# Reading a minibinder interface, mutation by mutation

The target is 2-amino-4-hydroxy-6-hydroxymethyldihydropteridine pyrophosphokinase from Bacteroidota: MNEIFILLGTNLGDRFAQLSLAKQYLRSQVGKIIKTSSVYETAAWGVEDQPAFLNQVIVLHSRLSPSECLKQTQQIEQQLGRVRIKKWGERAIDIDLLYFNDEIIDLPDLKIPHPHIGERKFTLIPLAEVAPEHLHPVYKKNSVYLLNICKDSLPVTKISSDEPYRHGLDQSKHV

The starting design is a 69-residue minibinder: QRHESRRERRRRRRRLRIARRIFRRLSGRYDAVYDEAAASGSETEADRRETAALLEGMPAVFALMQRLQ

Folding the sequences together gives this model.
Amino acid sequence: MNEIFILLGTNLGDRFAQLSLAKQYLRSQVGKIIKTSSVYETAAWGVEDQPAFLNQVIVLHSRLSPSECLKQTQQIEQQLGRVRIKKWGERAIDIDLLYFNDEIIDLPDLKIPHPHIGERKFTLIPLAEVAPEHLHPVYKKNSVYLLNICKDSLPVTKISSDEPYRHGLDQSKHV
Amino acid sequence: QRHESRRERRRRRRRLRIARRIFRRLSGRYDAVYDEAAASGSETEADRRETAALLEGMPAVFALMQRLQ
Repeated sequence: MNEIFILLGTNLGDRFAQLSLAKQYLRSQVGKIIKTSSVYETAAWGVEDQPAFLNQVIVLHSRLSPSECLKQTQQIEQQLGRVRIKKWGERAIDIDLLYFNDEIIDLPDLKIPHPHIGERKFTLIPLAEVAPEHLHPVYKKNSVYLLNICKDSLPVTKISSDEPYRHGLDQSKHV
Repeated sequence: QRHESRRERRRRRRRLRIARRIFRRLSGRYDAVYDEAAASGSETEADRRETAALLEGMPAVFALMQRLQ
């Protein structure tokens, strides 16, 4: 079993529904989700009424290789993008591979660890929530340390962990 | 230049609320089937068929939600 760390990001349309649907596809095509961070919001700078980004980190256990994971996440992005993409082909969801076990992978189309982990608080904050002790295999530091030294000034706000479309089981459940 | 009347806006918002309720029900059912099967370690062929059918149906509801926003 491989341990895979994925960053989800969306700023278009019904953002919470998009996150839920992305996670459901990942459960079906990639592996078991074992941890889910809170949802975090980053404000869009400079233009009023642009939707802010929502980010969430998930940790999965999977039998897939790194290249197989990339293929599946790219297919999911296309499936969800095609469902609601307007005429300019905007992508509705970003699904980024952050870590794959403690491996270092440097291929033309796949960089693991993700090259921007140490530079982005919207990545480090949810990573530190769900995997505070996992070491970056290049820097040999965990996300708590990396967050403490991160120079990113973009504000990141924690949203309630109760997603509108997550876990409404009690209204239609059986006893 | 296109203007939506107050009546048209009210109808669109009501339809959006309905579509969101349907999505939440389908999404919640998917999560329930998947979580119970994963917790028990006893996923059945019927469970796999149900989750596959739910995933096949939800994108259409989601697309409607996006159009109504």

The binder lays two helices against a site that includes the target's helical residues Ala17, Leu21, Gln24 and Arg27, flanked by loops bearing Asp14, Val83 and Tyr165. Every structure and binding outcome here is a computed prediction, not a measurement.

Each mutant is compared with the parent, the best design so far, and its mutations are kept only if it improves on that parent. Mutated residues always belong to the binder.

## The helix faces and the C-terminus

Q: Phe62, in helix 2, packs against the target's Ala17, Gln18, Leu21 and Val83. Is predicted binding worse or better with Phe62→Lys?

A: Worse. Lysine hydrogen-bonds to the target's Gln18 and Leu80 backbone, but no longer reaches Ala17 or Val83. The new bonds probably cannot repay the loss of a broad ring on a mostly hydrophobic patch.

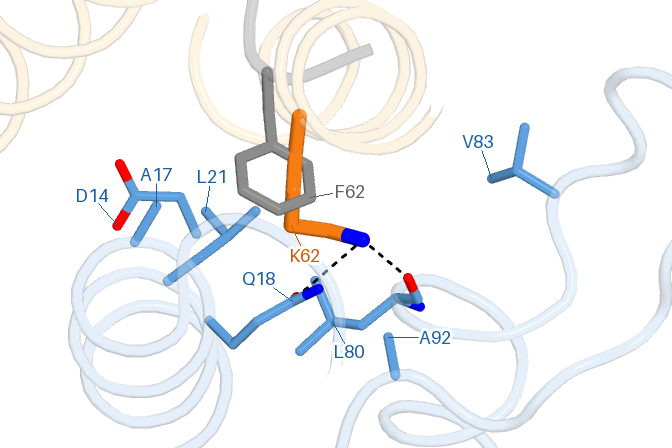
Phe62→Lys beside the target's Ala17, Gln18, Leu21, Leu80 and Val83, with the old side chain gray, the new one orange and target residues blue. Throughout, dashed lines are the polar contacts of just the one model drawn; only those that persist from model to model count as bonds in the text.

Q: Asp31, in helix 1, hydrogen-bonds to the target's Gln24 and forms salt bridges with its Arg27 and Arg166. Does Asp31→Thr affect how the binder is predicted to bind?

A: It seems to: binding weakens greatly, and no reliable complex emerges. Threonine can hydrogen-bond but carries no charge, which suggests that this arginine-rich spot needs a carboxylate.

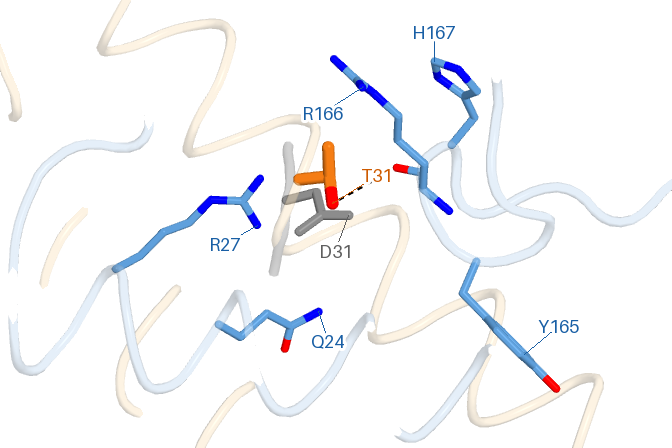
Asp31→Thr with the target's Gln24, Arg27 and Arg166.

Q: In helix 1, Arg20 forms a salt bridge with the target's Asp14, and Arg24 rests on its Tyr165. Is the combined effect of Arg20→Leu and Arg24→Met on predicted affinity positive, negative, or null?

A: Strongly negative. The binder cannot be placed with confidence. Losing the salt bridge is a plausible cause, though this mutant cannot separate the two mutations.

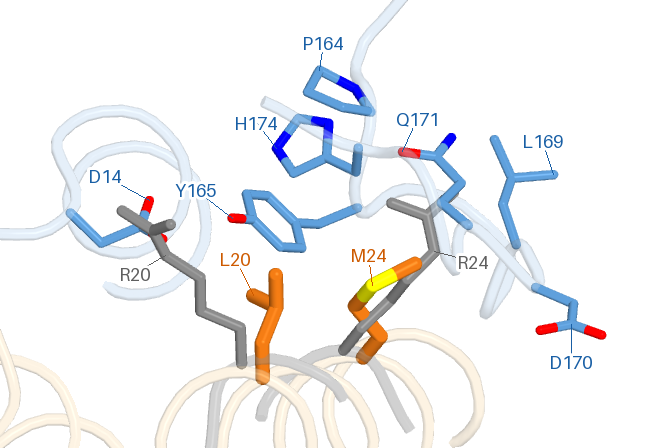
Arg20→Leu and Arg24→Met with the target's Asp14, Pro164 and Tyr165.

Q: Further along helix 1, Asp35 pairs with the target's Arg166, while Glu36 has no steady partner. Might Asp35→Ser with Glu36→Leu make a weaker predicted binder?

A: Yes, a far weaker one, with no trustworthy binding position. Two negative charges vanish near a positive part of the target. Asp35 is the likelier loss, given its salt bridge, but neither mutation is tested alone.

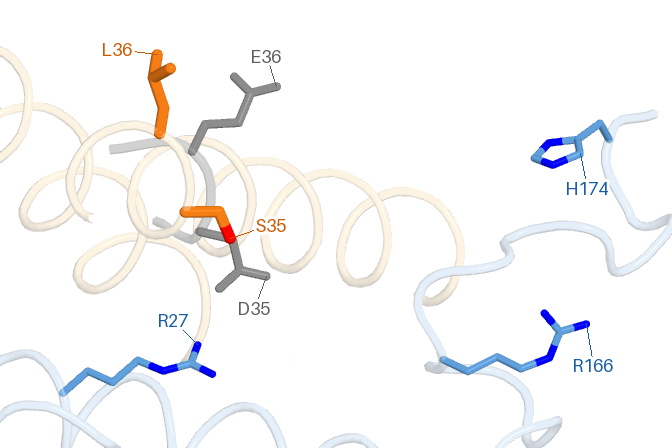
Asp35→Ser and Glu36→Leu with the target's Arg27 and Arg166.

Q: Pro59, in helix 2, only grazes the target's Tyr25 and Val83, and the C-terminal Gln69 lies against its Gly13 and Asp14. Is modelled binding worse or better with Pro59→Phe and Gln69→Val?

A: Better, and this mutant becomes the parent. Phe59 spreads over the target's Leu21, Tyr25, Gln79, Leu80 and Val83, while Val69 keeps glutamine's neighbors. The binder's Asp31 also gains a hydrogen bond to the backbone of the target's His167. Covering hydrophobic surface and removing a proline from a helix could both help, but the credit belongs to the pair of mutations.

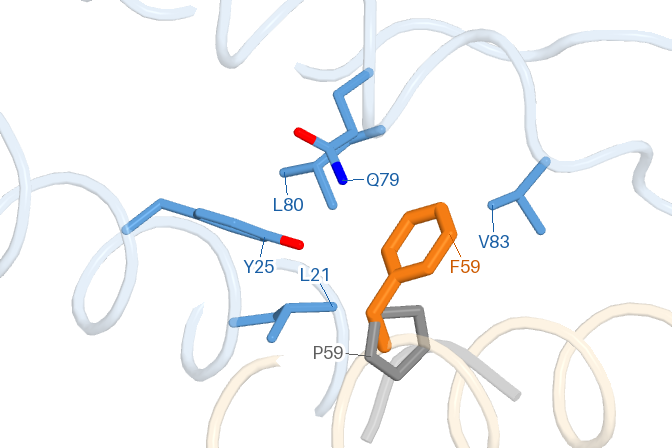
Pro59→Phe with the target's Leu21, Tyr25, Gln79, Leu80 and Val83.

## The N-terminus and the flanks of the interface

Q: In this parent, Arg2, in the N-terminal loop, touches the target's Lys86, putting two positive charges close together. Does Arg2→Tyr affect predicted binding?

A: It doesn't appear to, so the parent stays. Tyrosine removes the like-charge pairing but finds no lasting contact. That encounter at the tip of the chain probably matters little.

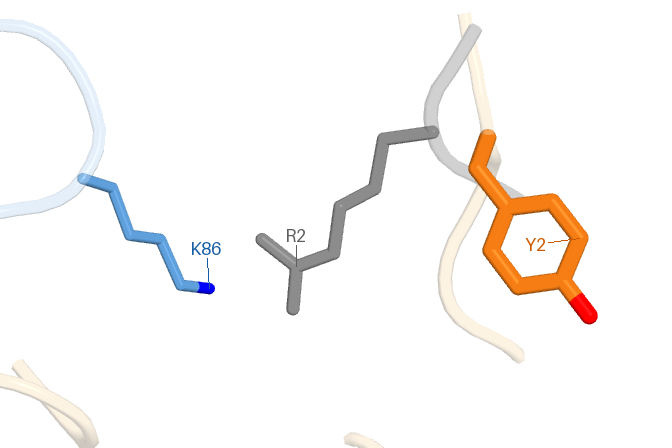
Arg2→Tyr with the target's Lys86.

Q: Tyr34, in helix 1, packs against the target's Arg27. Is the effect of Tyr34→Phe on computed affinity positive, negative, or null?

A: Negative. Phenylalanine lacks only the hydroxyl and still lies against Arg27. The binder's Arg2 leaves the target's Lys86, but that contact has just looked dispensable, so the contacts do not explain the decline.

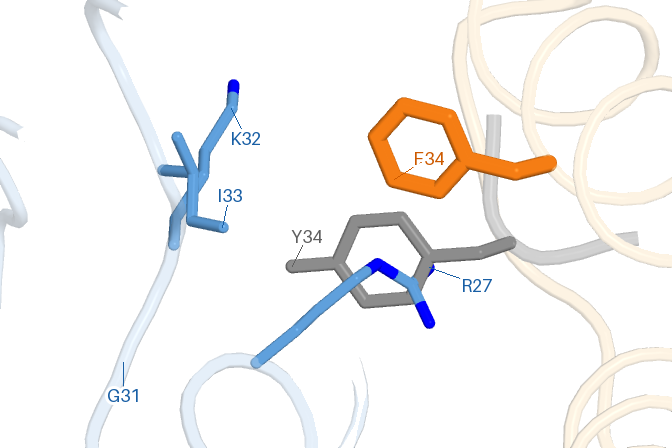
Tyr34→Phe with the target's Arg27 and Lys32.

Q: Back at Arg20 and its salt bridge to the target's Asp14, might Arg20→Phe alone make a weaker predicted binder?

A: Yes, much weaker. The new ring settles on the target's Tyr165, the binder's Phe23 loses its own contact with that tyrosine, and the salt bridge is gone. Both mutants with a hydrophobic residue at position 20 fare very poorly, suggesting that extra packing cannot replace the charge pair.

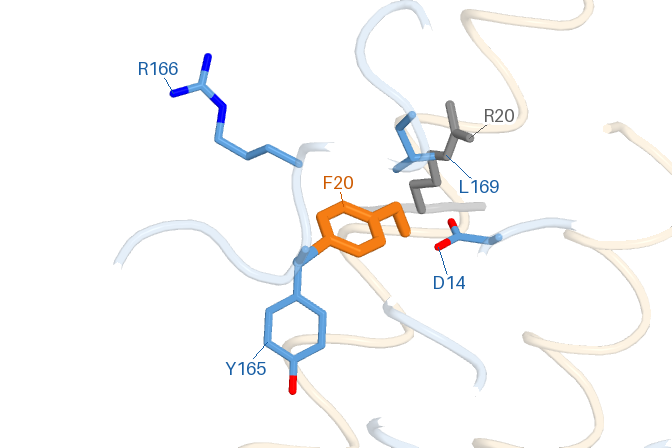
Arg20→Phe with the target's Asp14 and Tyr165.

Q: Ala63, in helix 2, touches the target's Val83. Is predicted binding worse or better with Ala63→Tyr?

A: Neither; it is essentially unchanged, and alanine stays. Tyrosine meets the same valine and finds no further partner, while the binder's Asp31 loses its bond to the target's His167 backbone. There seems to be room for a ring here, but little reward.

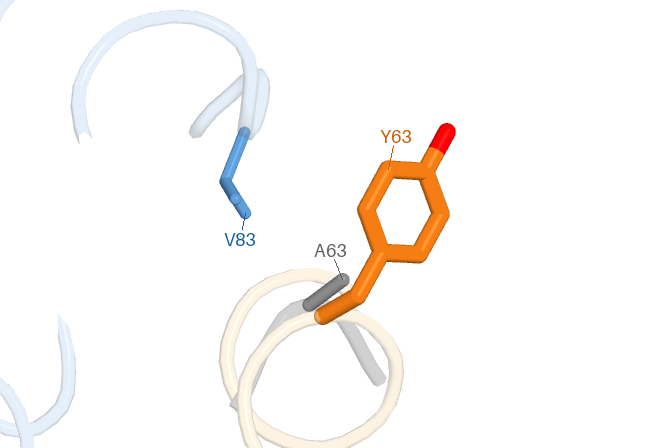
Ala63→Tyr with the target's Val83.

## Around the target's Tyr165 and His167 loop

Q: Arg29, in helix 1, makes no consistent contact with the target. Does Arg29→Ser affect modelled binding?

A: It doesn't appear to, and the parent stands. Serine makes no steady contact either. Unlike Arg20, this arginine has no partner on the target, which probably explains why its charge is expendable.

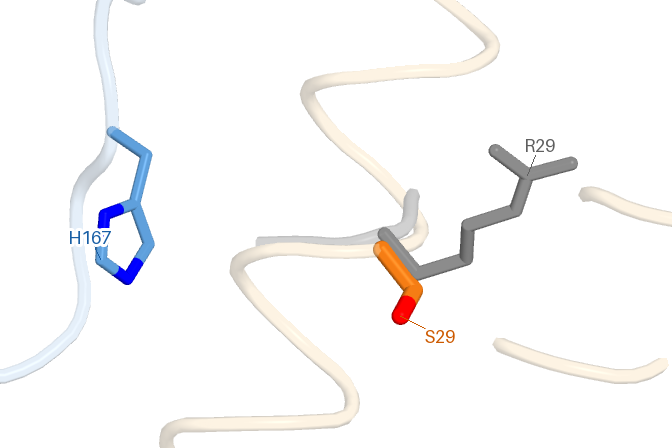
Arg29→Ser with the target's His167.

Q: Gly28, in helix 1, hydrogen-bonds through its backbone to the target's His167, and Val69 rests on the target's Gly13 and Asp14. Is the effect of Gly28→Asp with Val69→Gln on predicted affinity positive, negative, or null?

A: Negative. The restored Gln69 hydrogen-bonds to the target's Asp14, but Asp28 holds no steady contact, and the binder's Ser27 loses its bond to the target's Tyr165 backbone. A side chain at position 28 may disturb the fit against this loop, although giving up Val69 could also contribute.

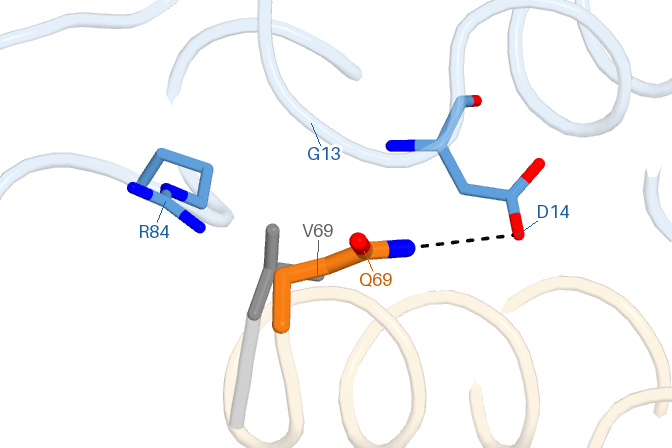
Val69→Gln with the target's Gly13 and Asp14.

Q: Arg24, in helix 1, lies against the target's Tyr165. Might Arg24→Thr make a weaker predicted binder?

A: Not weaker, just about equivalent, so arginine stays. The short threonine only brushes the target's Tyr165 and His167, so arginine's packing seems optional. This points to position 20 as the likelier trouble in the earlier Arg20→Leu, Arg24→Met mutant, although methionine itself is never tested alone.

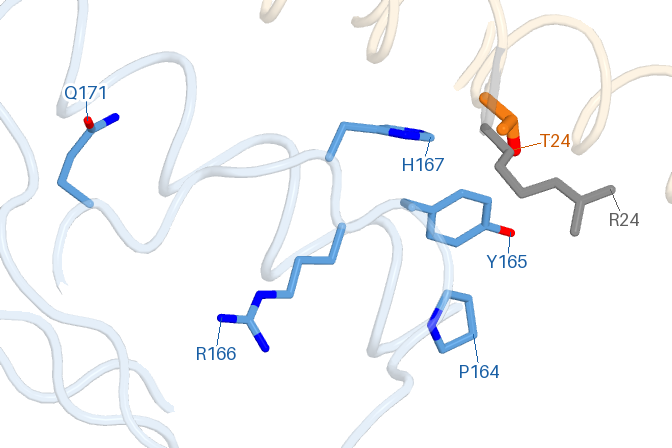
Arg24→Thr with the target's Pro164, Tyr165 and His167.

Q: Returning to Gly28 and its backbone bond to the target's His167, is computed binding worse or better with Gly28→Leu alone?

A: Worse. Leucine makes only glancing contact with His167. The binder's Asp31 loses its hold on that histidine, and its Asp35 loses a salt bridge that, in this parent, goes to the target's Arg27. Both mutants that replace Gly28 decline, so having no side chain may be what lets the loop approach closely.

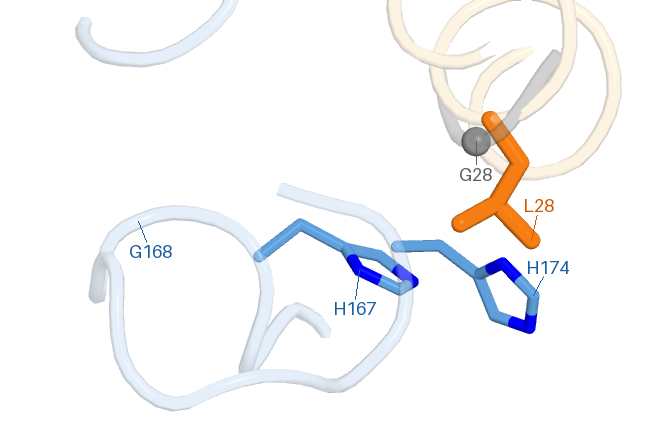
Gly28→Leu with the target's His167 and Gly168.

## Along the target's Gln24 and Arg27 helix, and the binder's N-terminal stretch

Q: Arg2 sits by the target's Lys86, and Leu55, in helix 2, packs on the target's Gln24 and Tyr25. Do Arg2→Asn and Leu55→Ile together affect predicted binding?

A: They don't appear to, and neither is kept. Asn2 has no stable partner, and Ile55 retains the target's Tyr25 while letting go of Gln24. Position 2 again looks indifferent, and position 55 seems to tolerate a similar hydrophobic side chain.

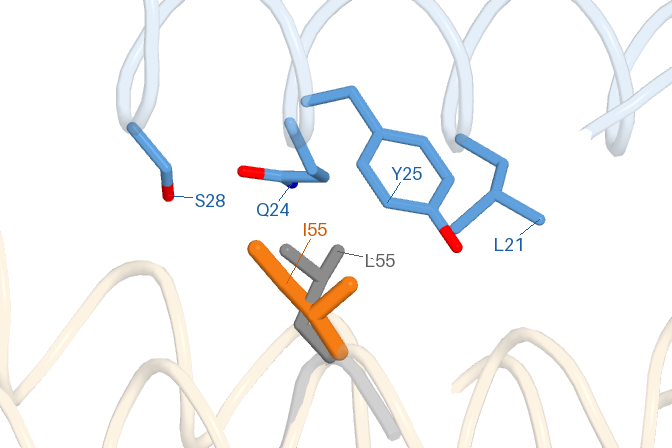
Leu55→Ile with the target's Gln24 and Tyr25.

Q: Tyr34 still packs against the target's Arg27. Is the effect of Tyr34→Met on predicted affinity positive, negative, or null?

A: Positive, and this mutant becomes the parent. Methionine keeps the contact with Arg27, and the binder's Tyr30 gains a hydrogen bond to the target's Ser28. A flexible chain may fit along the arginine better than a rigid ring and let its neighbors settle. Hydrophobicity alone is an unlikely explanation, since phenylalanine does worse than tyrosine.

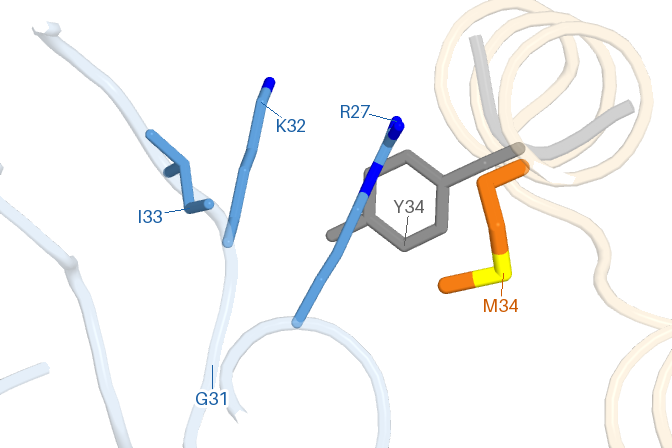
Tyr34→Met with the target's Arg27 and Lys32.

Q: Arg6, early in helix 1, has no regular contact with the target. Might Arg6→His make a weaker predicted binder?

A: Not weaker, just comparable, so the parent is retained. Histidine finds no partner either, and this position is probably too remote to matter.

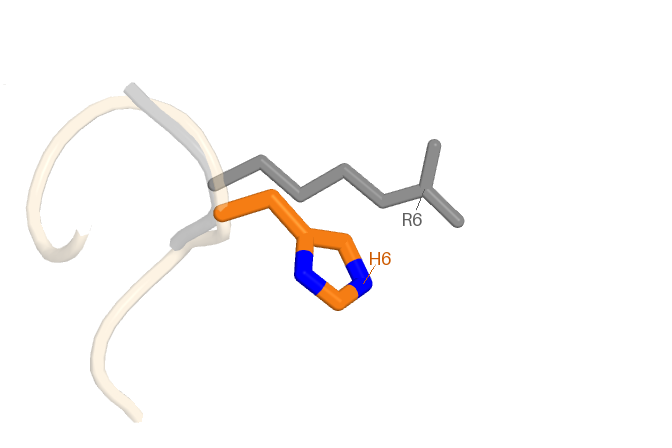
Arg6→His, with no target residue near enough to be drawn.

Q: Ala38, one turn beyond Met34 in helix 1, makes no steady contact with the target. Is predicted binding worse or better with Ala38→Glu?

A: Better, and the mutation is kept. Glutamate forms a salt bridge with the target's Arg27 and packs against its Lys32. It probably helps by carrying a negative charge to basic residues that alanine is too short to reach.

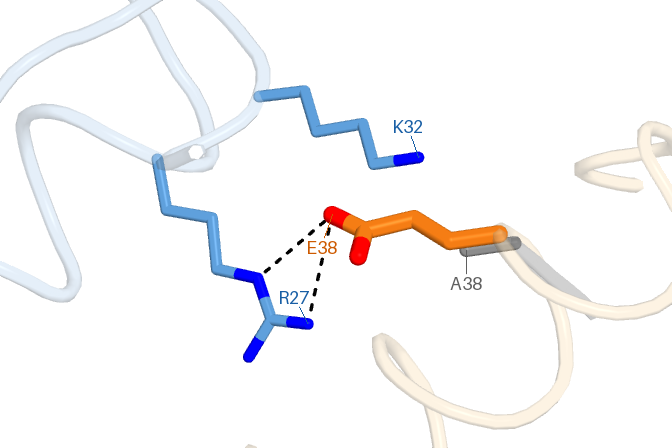
Ala38→Glu with the target's Arg27 and Lys32.

## What the target wants from a binder

The best design carries Tyr34→Met, Ala38→Glu, Pro59→Phe and Gln69→Val. Its modelled interface is confident, and it is predicted to bind far better than the starting design.

Its sequence is: QRHESRRERRRRRRRLRIARRIFRRLSGRYDAVMDEAEASGSETEADRRETAALLEGMFAVFALMQRLV

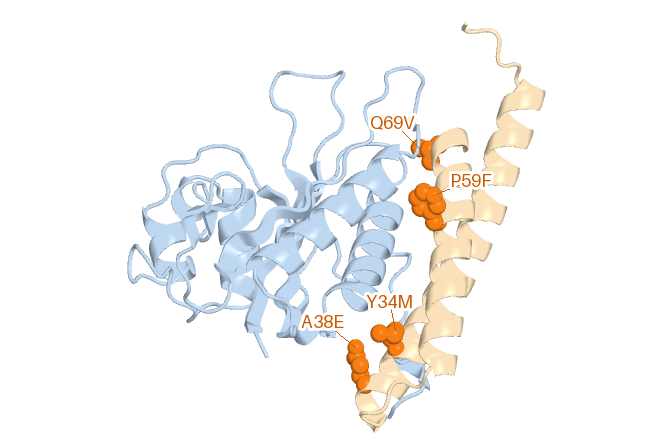
The final complex, with the target pale blue, the binder pale orange and the side chains that differ from the start as orange spheres.

On helix 1, the predictions favor complementary charges. The binder's Asp31, Asp35 and Glu38 all pair with the target's Arg27 in the final model, with a flexible Met34 packed alongside. The binder's Arg20 supplies the positive partner for the target's Asp14. Between these anchors, the binder's Ser27 and Tyr30 hydrogen-bond to the target's Gln24, though neither is tested by mutation, and glycine is preferred at position 28.

On helix 2, they favor hydrophobic coverage: Phe62 over the target's Ala17, Leu21 and Val83, and Phe59 over its Leu80 and Val83, the latter supported only in company with Val69. Binder positions 2, 6, 24, 29, 55 and 63 tolerate the replacements tried, without clear gain.

The predictions argue against stripping charge from the binder's Arg20 or its acidic cluster, adding a side chain at position 28, using phenylalanine at position 34, or putting lysine in place of Phe62.